# Design review: a helical minibinder for intracellular protease 1

A phenylalanine on a helix of intracellular protease 1 (intracellular protease I) stood at the centre of the site, with aromatic and leucine side chains on one side and charged residues on the other. The starting binder was a 76-residue helical protein.

Target sequence: MAGKIAILLDDGFEDLEFFYPYFRVQEDNFEPVVLGVEPKLAKGKNGLYFQITETLAKHKPEEFVGLYIPGGHAPDRLRRFDEVKEFVSAFYKLGRPIGTICHGPQVLISAKVVEGVTMTSVSAIKDDLENAGAIWVNQPVVVDKNIVSSRVPDDLPFNLPALLALLPK

Starting binder: DEEEEKEKRKKLTEKFFKILVKLMKKIQKKKKKKDDNDEEIKKEIEELLELLKKFDNPKHQNLYRKLFEQVLQLLN

This is the structural model for those sequences.
């Protein structure tokens, strides 16, 4: 087994932006560990669902070789919690790969880890990223240091291979 | 040949999700606009069923089947 990848989740997640990475990392022998603020049956914005059984409070960032933050409405819920911001900030300081897509960068903004980073997102939060000090570009995938970002579900086939290329083998 | 088999699995996974994305978009359009796209939805469902048969790892096949079944529930 190549290691554990933390995936942050809450209600309103974009269904494919969660499920694609969840299955895709397993094809490369990584174990996805889905972390929420609390255990619950999380509902995606398009009607799919996932049972969250693990919490951020019970895990340390050092356990994970990578972090993934799907989009949808879930990032706006997650970004409000101090434990989420602290986990993400601490993980960022490890220098390990972070993948994200769509609205997922909202969590990175709240964790204050985007200044000087070239990245992308759904266009709706371009201004948010720029005001937080990021350099926003309109590309299907952007890789800057350890942060891999993309815009929409159609970008997932570019997003995950770029993330996986940064992970230990 | 392990490298060739790994590449085949990656392409199969990418194709499965590409079609799944198209299907999810059509279901959402049907709910919002009353579009009559039932024939296209049926063809994409059949295509996903054929792709499921091609996964040669039973564990992965079961995971993809469960996701596919959730998508089918959206039509009910």
């Amino acid at each position: 087994m190549a290691g554990k990848i933390a995936i942050l989740l809450d209600d309103g997640f974009e269904d494919l932006e969660f499920f694609y990475p969840y299955f895709r990392v397993q094809e490369d022998n990584f174990e996805p560990v889905v972390l929420g603020v609390e255990p619950k049956l999380a509902k995606g914005k398009n009607g799919l669902y996932f049972q969250i059984t693990e919490t951020l409070a019970k895990h340390k960032p050092e356990e994970f070789v990578g972090l993934y933050i799907p989009g949808g409405h879930a990032p706006d819920r997650l970004r409000r919690f101090d434990e989420v911001k602290e986990f993400v900030s601490a993980f960022y300081k490890l220098g390990r790969p972070i993948g994200t897509i769509c609205h997922g960068p909202q969590v990175l903004i709240s964790a204050k880890v985007v200044e000087g980073v070239t990245m992308t997102s759904v266009s709706a939060i371009k201004d948010d990223l720029e005001n937080a000090g990021a350099i926003w570009v309109n590309q299907p995938v952007v890789v800057d240091k350890n942060i891999v970002s993309s815009r929409v579900p159609d970008d997932l086939p570019f997003n995950l291979p770029a993330l996986l290329a940064l992970l230990p083998k | 040949d392990e490298e060739e088999e790994k590449e085949k699995r990656k392409k199969l996974t990418e194709k499965f999700f590409k079609i799944l994305v198209k299907l999810m978009k059509k279901i959402q359009k049907k709910k919002k606009k009353k579009d009559d796209n039932d024939e296209e939805i049926k063809k994409e469902i059949e295509e996903l069923l054929e792709l499921l048969k091609k996964f040669d790892n039973p564990k992965h096949q079961n995971l993809y089947r469960k996701l596919f079944e959730q998508v089918l529930q959206l039509l009910n």

The binder's first and third helices met around the target's Phe23. Each variant made one replacement in the binder and was compared with the baseline, the best design up to that point. All structures and binding verdicts were computed, not measured.

## 1. Met24Trp

Met24, on the binder's first helix, lay against the target's Asn46 and Leu48. The predicted effect of Met24Trp on binding was detrimental. Tryptophan kept Asn46 and reached Asp15 and Leu16, but left Leu48. The rigid ring may have fitted this spot less well than a flexible methionine.

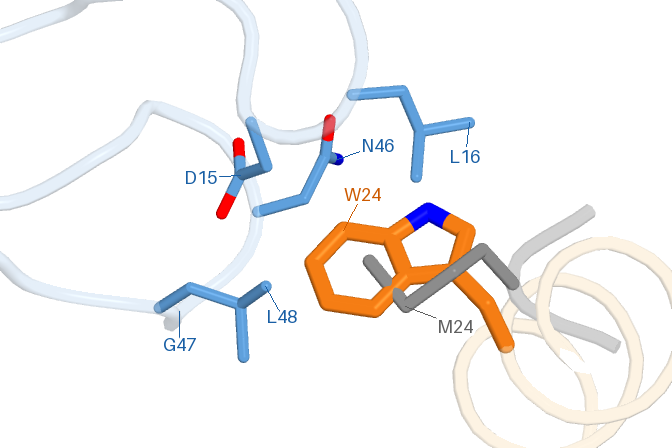
Met24Trp near the target's Leu16, Asn46 and Leu48, with the old side chain gray, the new one orange and target residues blue. Only one of the repeated predictions is pictured each time, with dashes for its possible hydrogen bonds; the text goes by what most predictions agree on, which may be fewer bonds.

## 2. Gln28Ile

Gln28, a turn further along, only grazed the target's Asn46. With Gln28Ile introduced, the predicted verdict was no change. Isoleucine rested against Asn46, and the binder's Met24 gained the target's Leu16, but these peripheral contacts apparently added little.

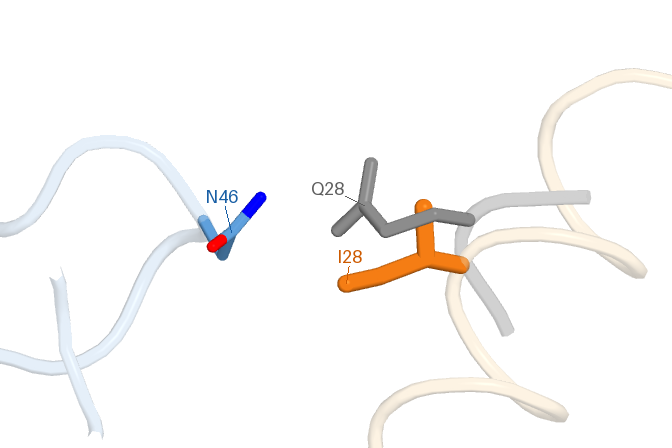
Gln28Ile beside the target's Asn46.

## 3. Lys6Arg

Lys6, early in the first helix, brushed the target's Asp28. Lys6Arg left an equally good binder in the prediction. Arginine kept the positive charge and skimmed the target's Glu27, Asp28 and Asn29. The binder's Arg9 gained a salt bridge to Glu27 while its His60 lost packing there, possibly an even trade.

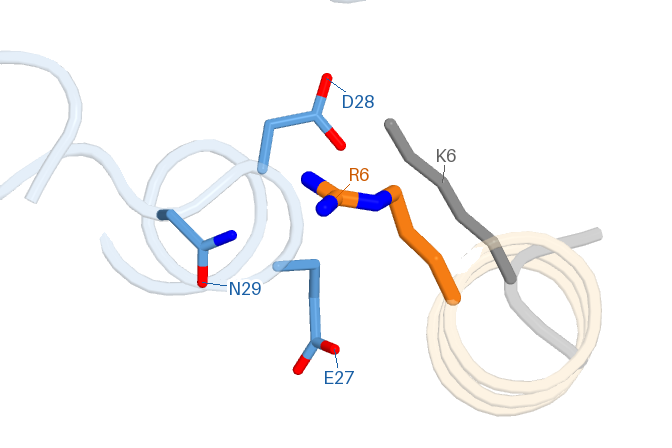
Lys6Arg with the target's Glu27, Asp28 and Asn29.

## 4. Phe17Tyr

Phe17, on the first helix, nestled among the target's Phe19, Tyr20 and Phe23. The computed effect of Phe17Tyr on binding was detrimental. The variant could not be placed reliably on the target, so its contacts were unknown. One possibility is that the aromatic cluster offered the added hydroxyl neither room nor a partner.

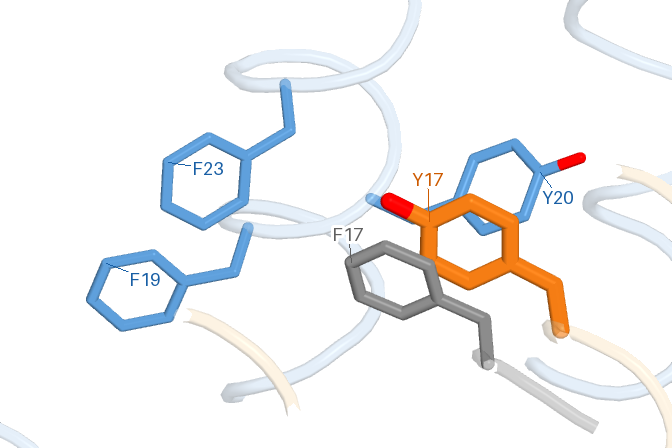
Phe17Tyr with the target's Phe19, Tyr20 and Phe23.

## 5. Lys25His

Lys25, also on the first helix, had no consistent contact with the target. When Lys25His was introduced, predicted binding stayed about the same. Histidine found no lasting partner either, which probably explains the indifference.

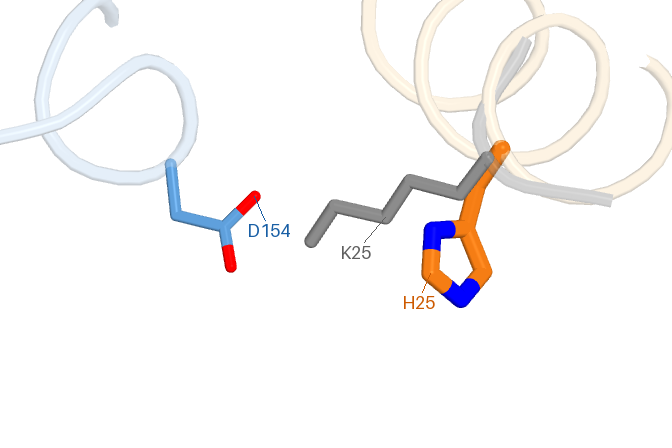
Lys25His with the target's Asp154.

## 6. Tyr64His

Tyr64, on the third helix, leaned on the target's Phe23 and hydrogen-bonded to Glu27. Tyr64His left a far stronger predicted binder and became the baseline.

Histidine kept Phe23 but gave up the hydrogen bond. On the binder's first helix, Thr13 gained the target's Tyr20 and Arg24, Glu14 gained Tyr20, and Lys10 no longer held its charge close to the like charge of Arg24. The smaller ring may have let that helix seat better, a benefit worth more than the lost bond.

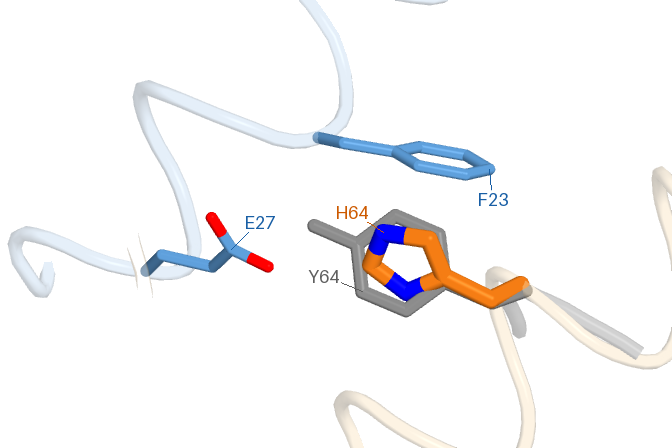
Tyr64His beside the target's Phe23 and Glu27.

## 7. Glu14Leu

The binder's Glu14 now touched the target's Tyr20 and Pro157. The modelled effect of Glu14Leu on binding was detrimental. Leucine kept Pro157 but exchanged Tyr20 for Phe158, and the binder shifted. Its Phe17 gained the target's Pro153, Asp154 and Leu156, while Lys10 lost Arg24 and Thr13 lost both Tyr20 and Arg24. A hydrophobic side chain here seemed to draw the helix toward a neighbouring patch and out of its better position.

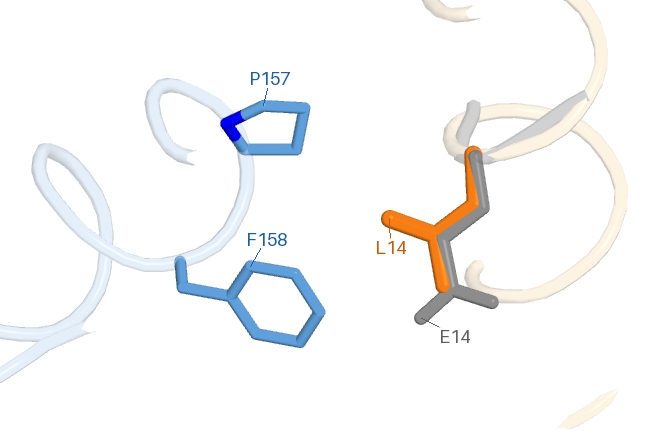
Glu14Leu near the target's Pro157 and Phe158, with the old binder laid onto the new pose.

## 8. Leu67Tyr

Leu67, on the third helix, sat against the target's Phe19, Phe23 and Leu48. With Leu67Tyr introduced, the predicted verdict was severe impairment. Tyrosine held both phenylalanines but touched Tyr20 in place of Leu48. The binder's Lys10 and Thr13 again lost their packing around the target's Tyr20 and Arg24, and gains elsewhere, including a salt bridge from Lys25 to the target's Asp154, did not compensate. The larger, polar-tipped ring probably crowded the centre of the interface.

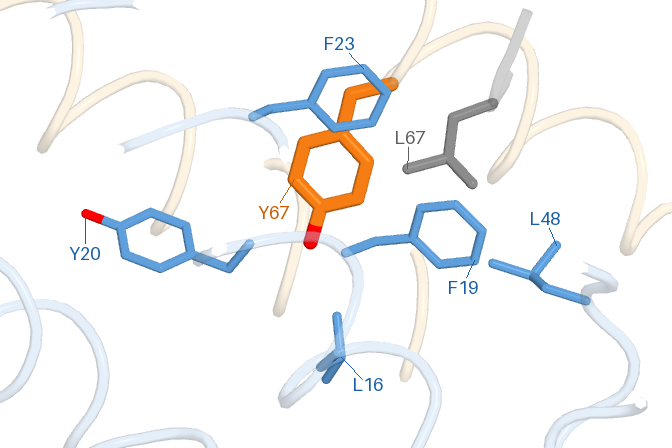
Leu67Tyr among the target's Phe19, Tyr20, Phe23 and Leu48.

## 9. Leu63Met

Leu63, a turn earlier, contacted the target's Phe23 and Gln26. Leu63Met left a stronger predicted binder and was carried forward alongside His64. Methionine kept both contacts and added Glu27. Its longer, unbranched chain likely followed the target helix more closely while still covering the phenylalanine.

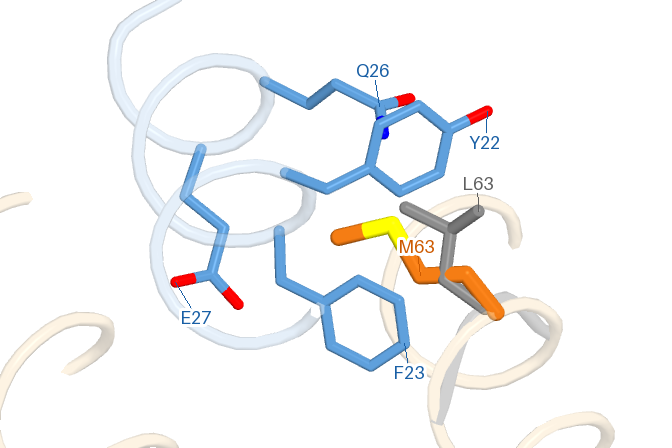
Leu63Met with the target's Phe23, Gln26 and Glu27.

## 10. Gln70Ser

Gln70, on the third helix, lay along the target's Tyr49 and hydrogen-bonded to its backbone in a strand. The predicted effect of Gln70Ser on binding was detrimental. Serine lost Tyr49 and made only glancing contact with Phe23 and Leu48. The binder moved, its first helix giving up contacts at the target's Tyr20 and Arg24 for Leu156, Pro157 and Phe158. Serine was presumably too short to preserve an anchoring bond.

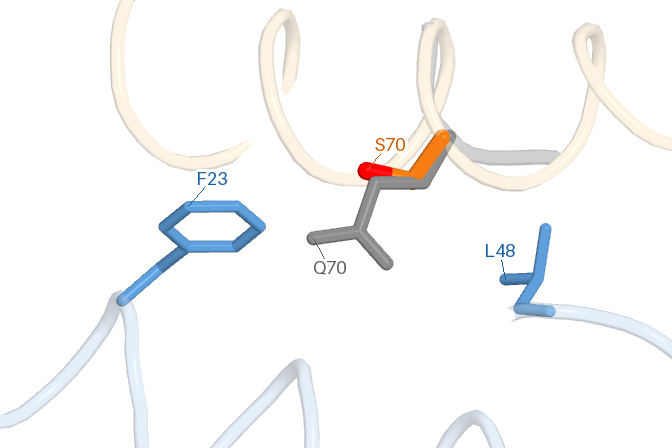
Gln70Ser near the target's Phe23 and Leu48, with the old binder laid onto the new pose.

## 11. Gln70Phe

The baseline still had Gln70 bonded to the backbone of the target's Tyr49. When Gln70Phe was introduced, predicted binding was greatly impaired. The ring met the target's Phe19, Phe23 and Leu48 instead, and the binder again slid toward Leu156 and Phe158. Both a small polar and a large hydrophobic replacement had lost the backbone bond, suggesting that glutamine's combination of reach and an amide held the pose.

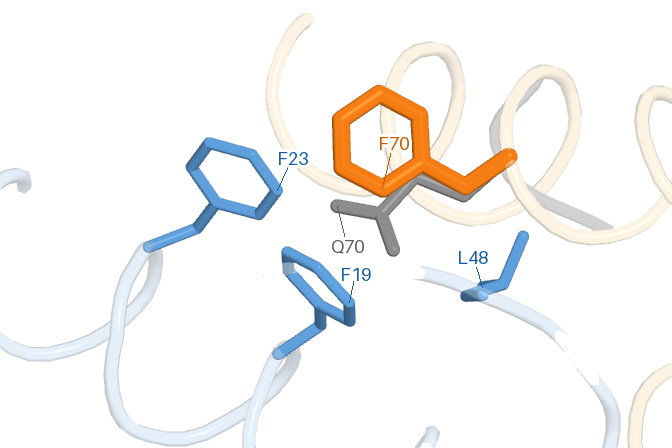
Gln70Phe with the target's Phe19, Phe23 and Leu48, the old binder laid onto the new pose.

## 12. Glu14Asp

Glu14 remained in the baseline, against the target's Tyr20 and Pro157. Glu14Asp left a stronger predicted binder and joined Met63 and His64 in the new baseline. Aspartate retained both contacts and added a hydrogen bond to Tyr20. The shorter chain probably placed its carboxylate better for the tyrosine, an interaction that leucine could not offer.

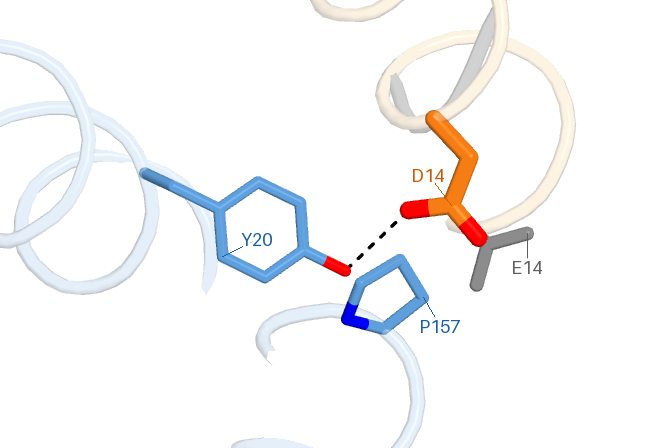
Glu14Asp beside the target's Tyr20 and Pro157.

## 13. Val21Lys

Val21, on the first helix, touched the target's Leu16. The computed effect of Val21Lys on binding was neutral. Lysine kept Leu16 and formed a salt bridge with Asp154. The binder's Lys10 gained a hydrogen bond to the backbone of the target's Pro157 and Met24 reached Asp15, but Met63 lost Glu27. Exposed salt bridges often barely repay the water they displace, which may have applied here.

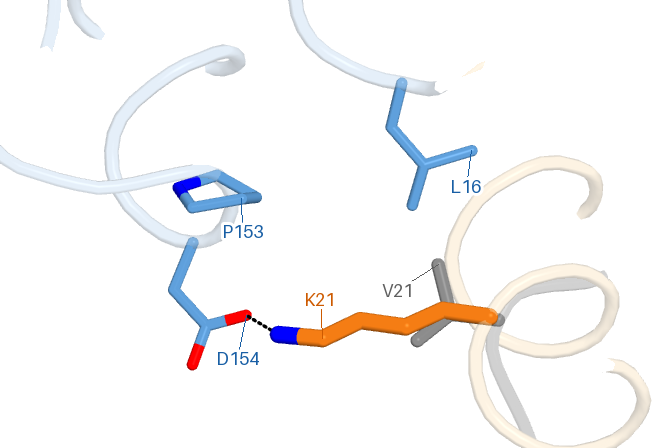
Val21Lys with the target's Leu16, Pro153 and Asp154.

## 14. Lys59Tyr

Lys59, on the third helix, made faint contact with the target's Met1 and Gln26. With Lys59Tyr introduced, the predicted verdict was no change. Tyrosine found no stable partner, so the position seemed marginal. The binder's Met63 again lost the target's Glu27 without evident cost, so that contact alone may not explain the earlier gain from methionine.

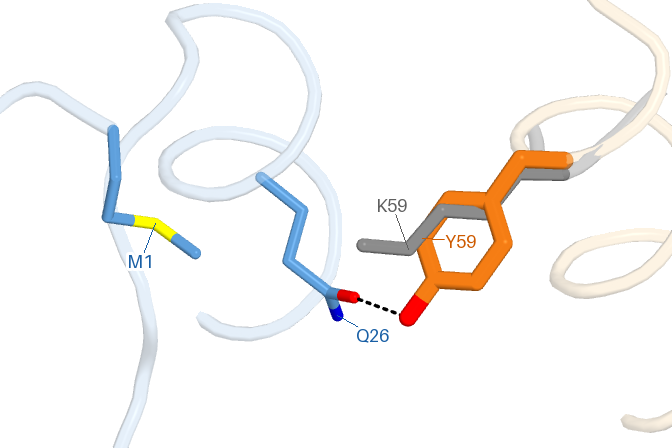
Lys59Tyr near the target's Met1 and Gln26.

## 15. Gln28Met

In this baseline, the binder's Gln28 had no persistent target contact. Gln28Met left a weaker predicted binder. Methionine also stayed clear of the target, and the only gain was between the binder's Leu67 and the target's Leu48. The contacts did not explain the decline.

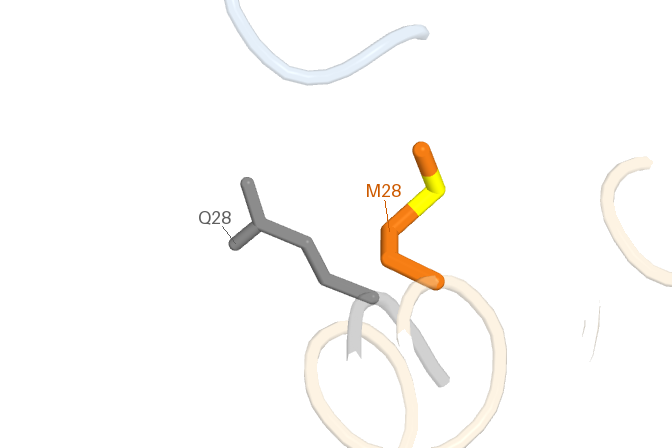
Gln28Met, with no target residue close enough to be drawn.

## 16. Glu47Gln

Glu47, on the binder's second helix, lay away from the interface. The predicted effect of Glu47Gln on binding was neutral. Glutamine did not engage the target either, and the lost charge apparently mattered little.

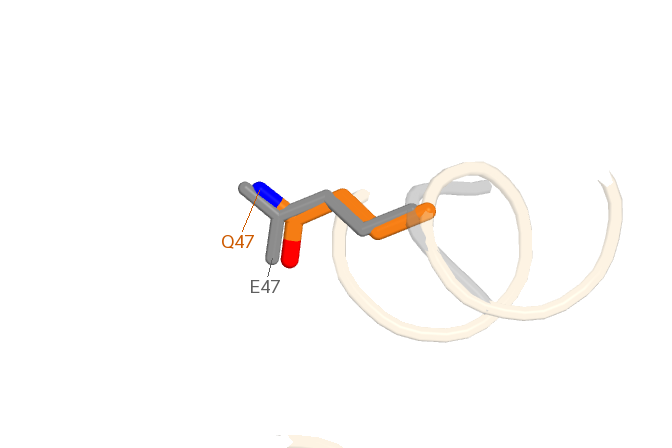
Glu47Gln, with no target residue near enough to show.

## The resulting design

The best design was variant 12, combining Glu14Asp, Leu63Met and Tyr64His. Its interface was modelled confidently, and it was predicted to bind far better than the starting design.

Final binder: DEEEEKEKRKKLTDKFFKILVKLMKKIQKKKKKKDDNDEEIKKEIEELLELLKKFDNPKHQNMHRKLFEQVLQLLN

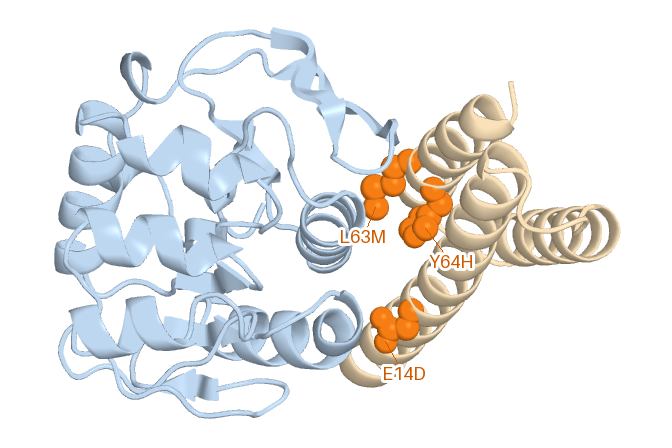
The whole final complex, target pale blue and binder pale orange, with side chains that differ from the start as orange spheres.

## What the target wants

The predictions favored a hydrophobic centre of closely matched size. The binder's Phe17 and Leu67 covered the target's Phe19 and Phe23, with flexible Met63 and compact His64 also against Phe23. Met24 and Val71 covered the target's Leu48.

Polar side chains of the appropriate length appeared to set the pose: the binder's Asp14 bonded to the target's Tyr20, and Gln70 to the backbone of Tyr49. Packing of the binder's Lys10 and Thr13 around the target's Tyr20 and Arg24 was lost in several weaker variants and looked worth preserving.

The predictions argued against tyrosine at binder positions 17, 64 and 67, tryptophan at 24, leucine at 14, methionine at 28, and serine or phenylalanine at 70. Contacts gained by sliding toward the target's Leu156 and Phe158 came with poorer predicted binding. Binder positions 6, 21, 25, 47 and 59 tolerated the replacements tried but showed no gain.